The target is a DUF4376 domain-containing protein from Campylobacter, possibly a single domain of it: MEESFDNELEILEYKEIDGVYRGVKKEREDKADILKFRAYELWKANRANAVERIEVTLNNCKLYDSGDVDDSVIFQGDETSQNRIARALSVASSANLTSTLWTAKNNKVYELKIEQLAQILLKAGQAQTQIWNTDRPE

The starting design is an 83-residue minibinder: SSSEEEEEEEEQEEYLRNLLELIELFLALMAARAEEEDYDPEDGPEGEEEEMEEEEQIEERLEEFFESLEELLEPFEVELEDQ

The predicted pose of the binder on its target:
């Protein structure tokens, strides 16, 4: 049977075998810790994929151009969008603005109240909390 | 009455101040998380364990942040979905 060598879980211990000095596989003493970290990294990668797909739906969104009000408008809620939302909220709050322009997933631009934009961040964060708590390794 | 209007204005000002403080906390936490992801390891098993603990702390603080944001926005959620 062909033995695999995992550089992070095994080391070579050199011994004399049949008059030849050669390496023999031995488990690292910290193998359990390494496996725990690998499981954590896999879970973290799966979490990142799920977070990338977060979307938030709002009703009562006012179109910038026409002033028409749409319902069931979908916004991106991934981590990049959350950061952009937070920065927009910081600027708008500092400038005493009550609304700001925001582009929905349908590529239309809405004039959102600050409360609406903050609701997008909240709902995205709630979804992220569920993802963070799913199948979390010990 | 003008007394009632002054109370509403003061509540709005407090709301905006609280929102700004929460948002600044969020941005700091996201920056800290980004820094942790960038410094992952030549450090061996001890560095790996420390990274896991730091990331877990940041994610727990983000969860607490979202709970605080939910409390701040509670009056407005009724306006957006149930009214």
């Amino acid at each position: 049977m062909e033995e695999s060598f995992d550089n992070e879980l095994e080391i070579l211990e050199y011994k004399e075998i049949d008059g030849v000095y050669r390496g023999v596989k031995k488990e690292r003493e910290d193998k359990a810790d390494i496996l725990k970290f690998r499981a954590y990294e896999l879970w973290k990668a799966n979490r990142a994929n799920a977070v990338e797909r977060i979307e938030v739906t709002l009703n009562n969104c006012k179109l910038y151009d026409s002033g028409d009000v749409d319902d069931s408008v979908i916004f991106q809620g991934d981590e990049t969008s959350q950061n952009r939302i937070a920065r927009a909220l910081s600027v708008a709050s500092s400038a005493n603005l009550t609304s700001t322009l925001w582009t929905a997933k349908n590529n239309k631009v809405y004039e959102l109240k600050i409360e609406q934009l903050a609701q997008i961040l909240l709902k995205a964060g709630q979804a992220q909390t569920q993802i963070w708590n799913t199948d979390r390794p010990e | 009455s003008s007394s009632e209007e002054e109370e509403e204005e003061e509540e709005q000002e407090e709301y905006l101040r609280n929102l700004l403080e929460l948002i600044e906390l969020f941005l700091a936490l996201m920056a800290a998380r980004a820094e942790e992801e960038d410094y992952d390891p030549e450090d061996g098993p001890e560095g790996e364990e420390e990274e896991m603990e730091e990331e877990e702390q940041i994610e727990e603080r983000l969860e607490e942040f979202f709970e605080s944001l939910e409390e701040l926005l509670e009056p407005f959620e009724v306006e957006l979905e149930d009214q």

The site is mostly helical, and the binder lays two helices across it. Helix 1 sets Leu20, Ile23, Phe26 and Leu27 against the surface around target Ala86, Leu89 and Ser90. The early, acidic part of helix 2 meets target Phe37, Tyr40, Lys44, Arg47 and Arg136. Further along, binder Phe66, Leu69 and Leu73 cover a nonpolar patch formed by target Ala118, Leu121 and Leu122.

All structures and effects of edits here are inferred from computer predictions, not measured. Each mutant is compared with the parent sequence, meaning the best design so far, and its edits are carried forward only if it improves on that design.

The first mutant, Ile23Leu, leaves predicted affinity about the same. Both isomers touch target Ala86, Leu89 and Ser90, so either shape seems to fit. Nearby, binder Leu16 gains contact with target Ser93, while binder Glu24 loses its hydrogen bond to target Ser90.

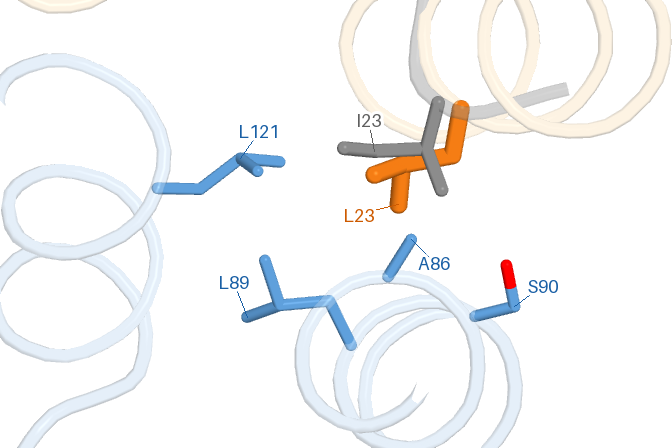
Ile23Leu beside target Ala86, Leu89, Ser90 and Leu121, with the old side chain gray, the new one orange and target residues blue. Throughout, dashed lines are the polar contacts of just the one model drawn; a bond that most other predictions lack is treated as absent in the text.

With Glu48Gln and Phe65Ser together, predicted affinity is far lower. In the parent sequence, Glu48 rests on target Phe37 and Phe65 only grazes target Leu121, but the mutant cannot be placed reliably on the target. Those modest contacts hardly explain so large a loss. Trading a phenyl ring for serine might weaken the binder's own packing, though neither edit can be blamed alone.

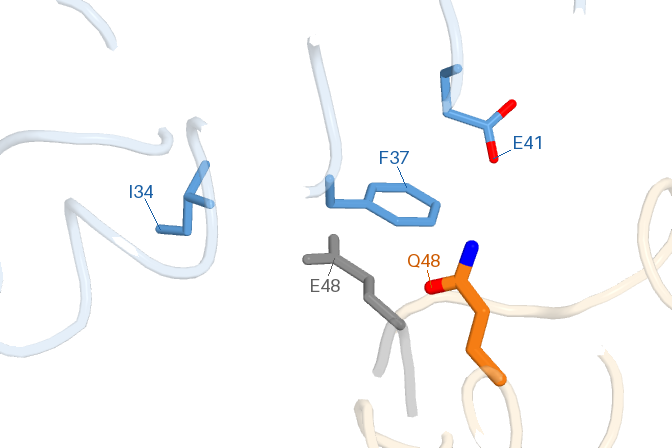
Glu48Gln, overlaid on the parent's pose, near target Ile34, Phe37 and Glu41.

The pair Tyr15Phe and Pro45Met is predicted to be helpful. Without its hydroxyl, the ring at position 15 settles against target Glu115, which it previously just brushed. Met45 lies against target Asp33 and Phe37, whereas the proline touched target Asp30, and binder Leu16 gains target Ser93 and Ile114. Closer packing at either place could account for the gain. This mutant becomes the parent sequence.

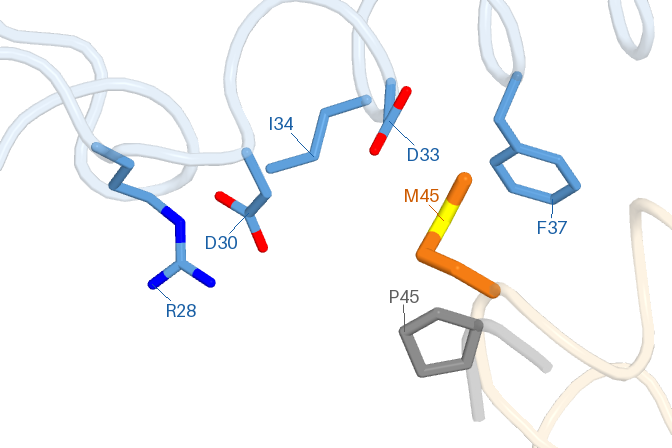
Pro45Met with target Arg28, Asp30, Asp33, Ile34 and Phe37.

Glu59Asn is predicted to be harmless, with no benefit. The shorter, neutral side chain still touches target Trp132 but no longer hydrogen-bonds to it. Binder Arg33 and Leu62 also come to rest on that ring, perhaps compensating, and binder Glu55 switches its salt bridge from target Lys44 to Arg47.

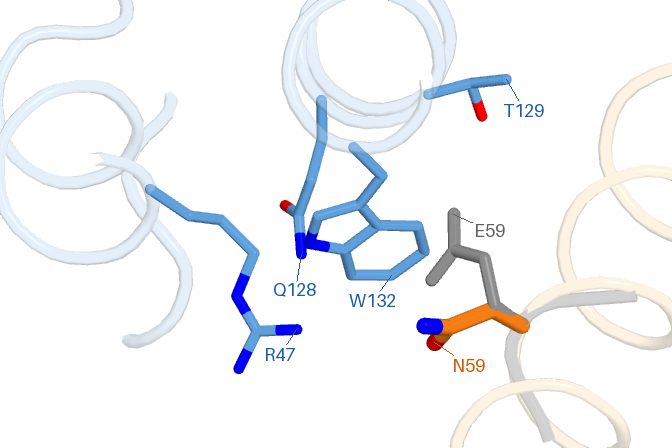
Glu59Asn with target Arg47, Gln128, Thr129 and Trp132.

Predicted affinity hardly moves with Leu16Asn. The leucine touches target Ser93, Asn96 and Ile114, and the asparagine keeps only Ser93. The nonpolar contact with target Ile114 therefore seems to contribute little.

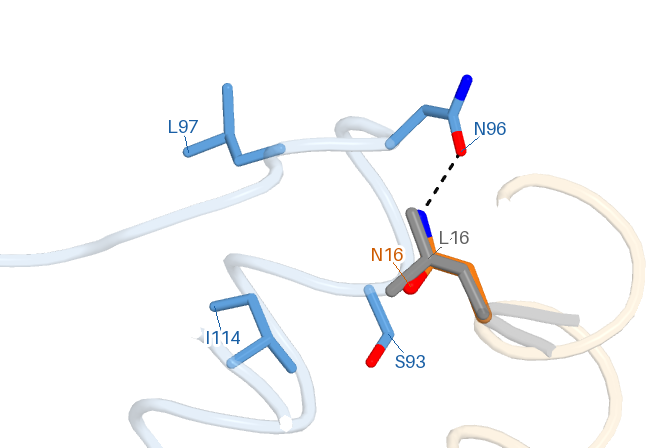
Leu16Asn with target Ser93, Asn96, Leu97 and Ile114.

Leu73Ile is predicted to be neutral. Isoleucine gives up the contact with target Glu115 but stays on target Ala118 and Leu122, suggesting that a similarly sized aliphatic group covers this patch adequately.

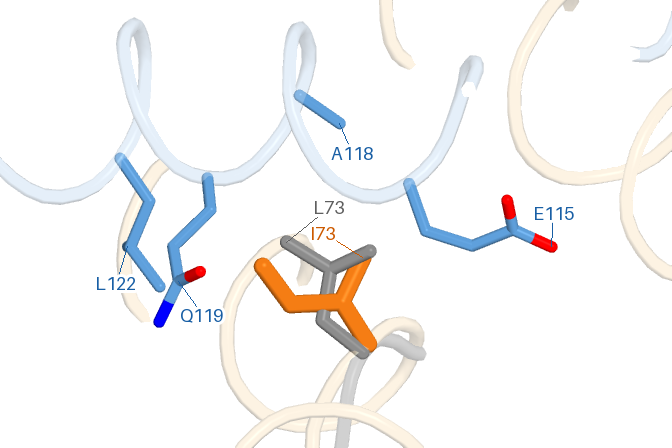
Leu73Ile with target Glu115, Ala118, Gln119 and Leu122.

Met45Gly leaves predicted affinity essentially unchanged. The methionine's contacts with target Asp33 and Phe37 vanish, and glycine makes no lasting replacement. Here a single edit helps interpret a pair: the earlier gain probably owes more to binder Phe15, or to removing the proline, than to the methionine side chain.

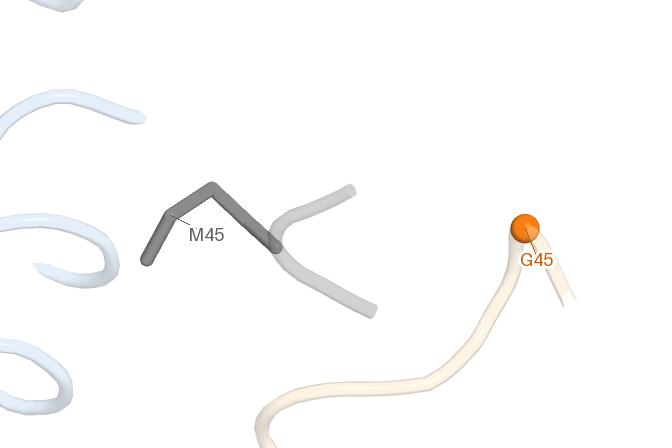
Met45Gly, with the old binder overlaid on the new pose and no target residue near enough to draw.

Leu73His is predicted to be very harmful. The leucine sits against target Glu115, Ala118 and Leu122, and with histidine no dependable bound arrangement emerges. Since isoleucine is tolerated, the likely problem is putting a flat, polar ring on a patch that offers its nitrogens few hydrogen-bond partners.

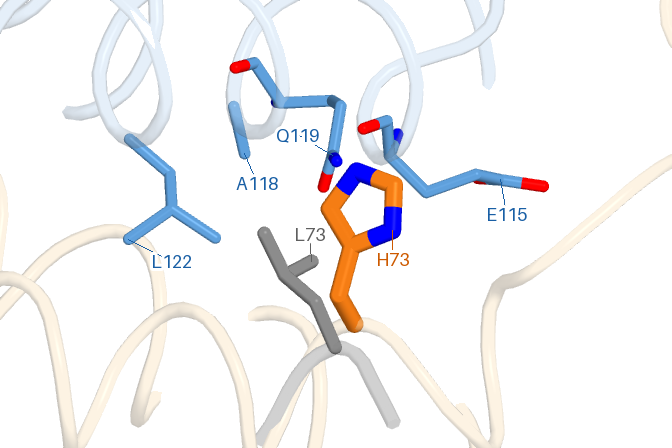
Leu73His, overlaid on the parent's pose, near target Glu115, Ala118, Gln119 and Leu122.

Combining Leu20His with Glu24Gln gives about the same predicted affinity. Where leucine simply touches target Ser90 and Ser93, histidine hydrogen-bonds to the Ser90 backbone and to Ser93. Binder Gln24 preserves the glutamate's bond to target Ser90. Elsewhere, binder Leu27 loses target Arg87 and binder Met45 loses target Phe37. Compare position 73: histidine is probably acceptable here because it finds polar partners.

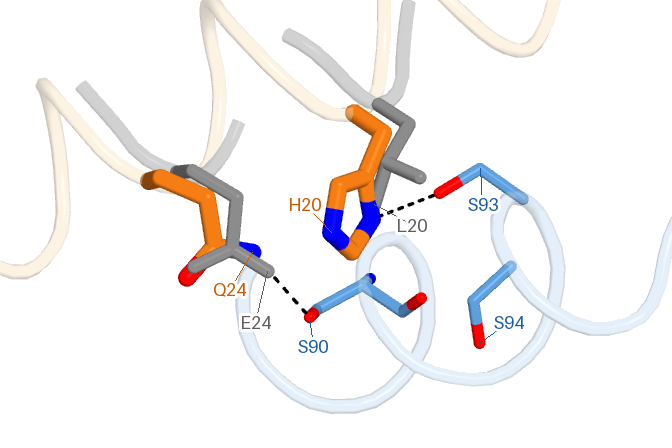
Leu20His and Glu24Gln with target Ser90, Ser93 and Ser94.

With Glu48Leu, predicted affinity is higher. The glutamate touches only target Phe37, while leucine nestles among target Lys36, Phe37 and Tyr40. Two aromatic rings and a lysine's hydrocarbon stem plausibly suit leucine better than a carboxylate, which is costly to take out of water. Binder Arg33, Tyr39 and Met45 also gain target Trp132, Phe37 and Lys36, respectively, although binder Leu27 loses target Arg87. The edit joins Tyr15Phe and Pro45Met in the parent sequence.

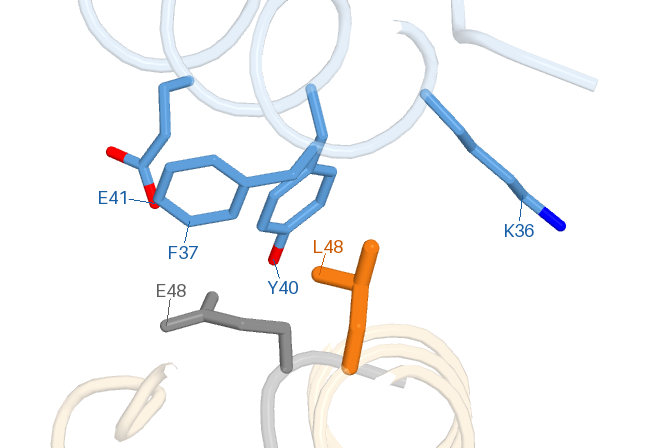
Glu48Leu with target Lys36, Phe37, Tyr40 and Glu41.

Leu16Asn, made on this new parent sequence, is again predicted to be harmless. The leucine now touches just target Asn96. Asparagine touches target Ser93 and hydrogen-bonds to target Asn96 and the Leu97 backbone, while binder Glu55 loses its salt bridge to target Lys44. The new hydrogen bonds may do little more than replace bonds to water.

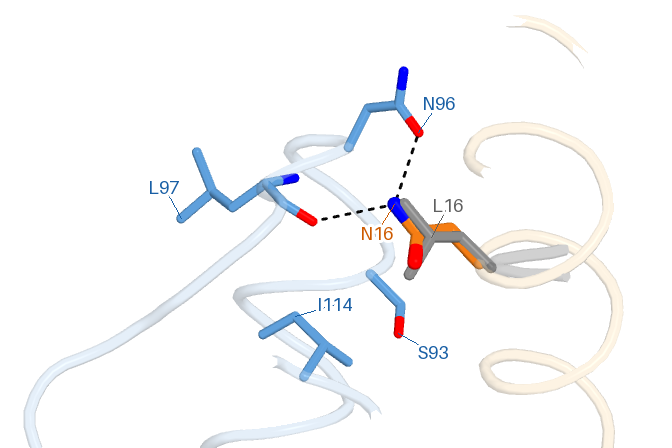
Leu16Asn beside target Ser93, Asn96, Leu97 and Ile114.

The mutant carrying Glu24Ile and Leu27Gly roughly matches the parent sequence in predicted affinity. Position 24 loses its hydrogen bond to target Ser90, position 27 leaves target Ala86, and neither finds a stable new partner. Binder Glu56 also loses its salt bridge to target Arg136, and binder Phe65 its contact with target Leu121. These interactions appear dispensable while the rest of the interface holds.

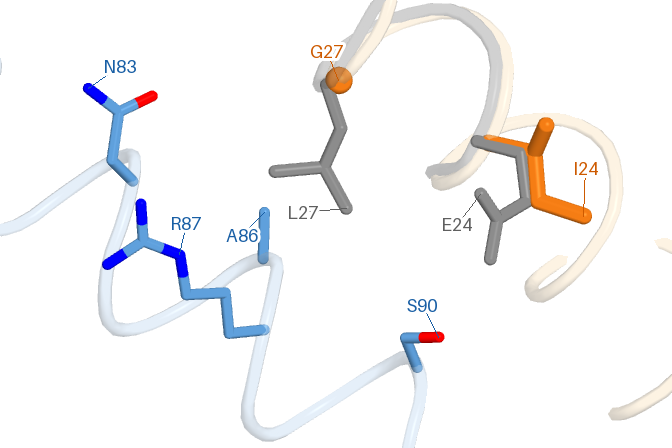
Glu24Ile and Leu27Gly with target Asn83, Ala86, Arg87 and Ser90.

Repeating Glu59Asn makes little difference to predicted affinity. This time the glutamate has salt bridges to target Arg47 and Arg136, and asparagine forfeits both while staying on target Trp132. Among other shifts, binder Met52 gains a backbone hydrogen bond to target Arg136, and binder Arg33 no longer sits near the like charge of target Arg47. These may offset the loss.

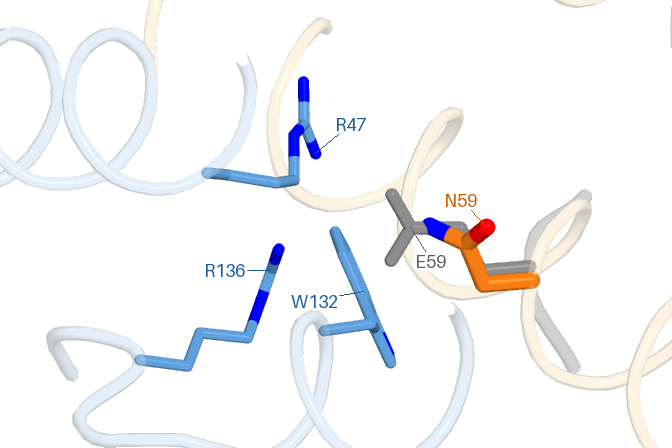
Glu59Asn with target Arg47, Trp132 and Arg136.

Together, Glu55Arg and Leu73Phe make predicted affinity much lower. In the parent sequence, Glu55 hydrogen-bonds to target Tyr40 and pairs with target Lys44 and Arg47, while Leu73 fits against target Ala118, Gln119 and Leu122. The mutant has no convincing docked structure. Arginine could be repelled by the basic cluster, and phenylalanine could be too bulky for its patch, but the two effects cannot be separated.

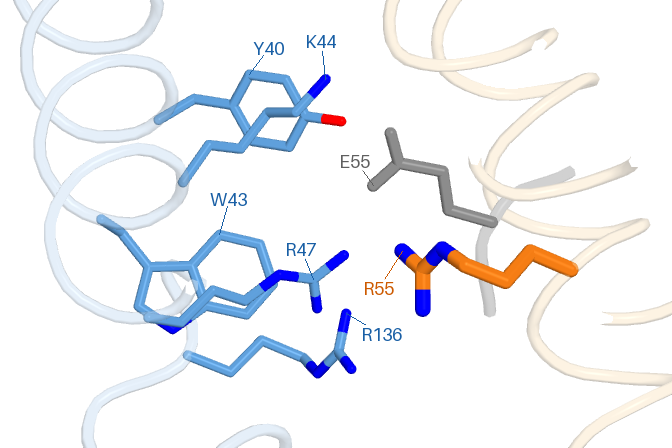
Glu55Arg, overlaid on the parent's pose, near target Tyr40, Trp43, Lys44, Arg47 and Arg136.

Leu62Phe is predicted to be neither helpful nor harmful. One might expect the new ring to stack on target Trp132, which the leucine touches, but it makes no persistent contact. Binder Arg33 also leaves that tryptophan, and binder Glu55 trades target Lys44 and Arg47 for Arg136, suggesting that its basic partners are interchangeable.

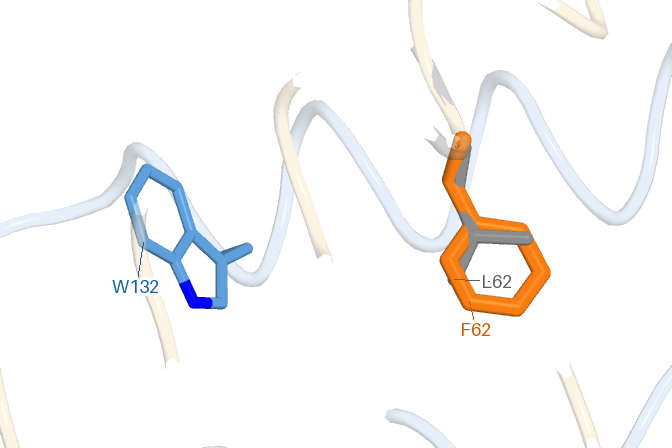
Leu62Phe with target Trp132.

For Ile23Met with Asp40Tyr, predicted affinity stays level. The longer methionine keeps target Ala86, Leu89 and Ser90 and also reaches target Leu121. Binder Leu27 regains target Arg87, but binder Leu20 loses target Ser93 and binder Glu24 its bond to target Ser90, so the changes may cancel. Position 40, in the binder's loop, has no consistent target contact with either side chain.

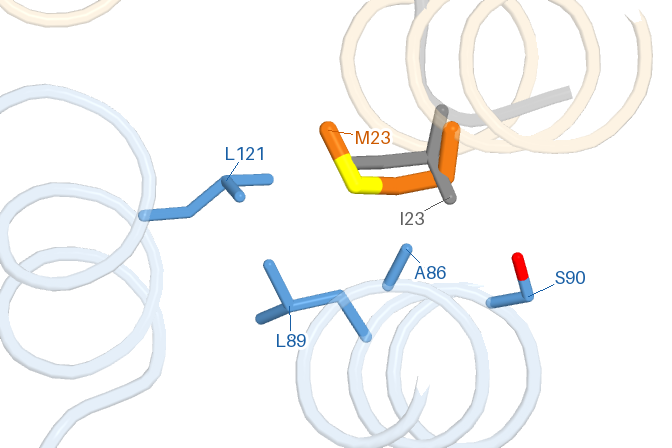
Ile23Met with target Ala86, Leu89, Ser90 and Leu121.

The best design overall carries Tyr15Phe, Pro45Met and Glu48Leu, and has higher predicted affinity than the start: SSSEEEEEEEEQEEFLRNLLELIELFLALMAARAEEEDYDPEDGMEGLEEEMEEEEQIEERLEEFFESLEELLEPFEVELEDQ

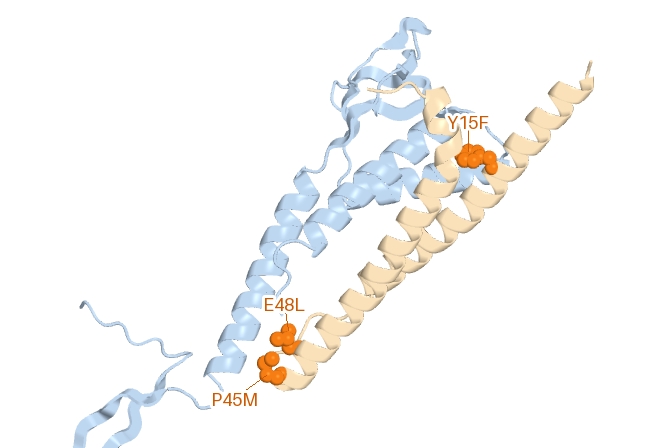
The final complex, with the target pale blue, the binder pale orange and the side chains changed by Tyr15Phe, Pro45Met and Glu48Leu as orange spheres.

Against this target, the predictions favor aliphatic side chains at two well-separated points on binder helix 2: leucine at 48, against target Lys36, Phe37 and Tyr40, and leucine or isoleucine at 73, against target Ala118 and Leu122. Between them, binder Glu55 faces the target's basic residues, where an acid looks the safer choice, although it is never edited alone. Binder Phe26, Phe66 and Leu69 pack around target Leu121 in the model but remain untested, and position 23 accepts isoleucine, leucine or methionine. Binder Phe15 and Met45 are favored as a pair, though the methionine appears replaceable.

Binder positions 16, 20, 24, 27, 59 and 62 tolerate the substitutions tried, and extra hydrogen bonds there bring no predicted gain. What the predictions argue against is histidine at 73, the combination of Glu48Gln with Phe65Ser, and the combination of Glu55Arg with Leu73Phe.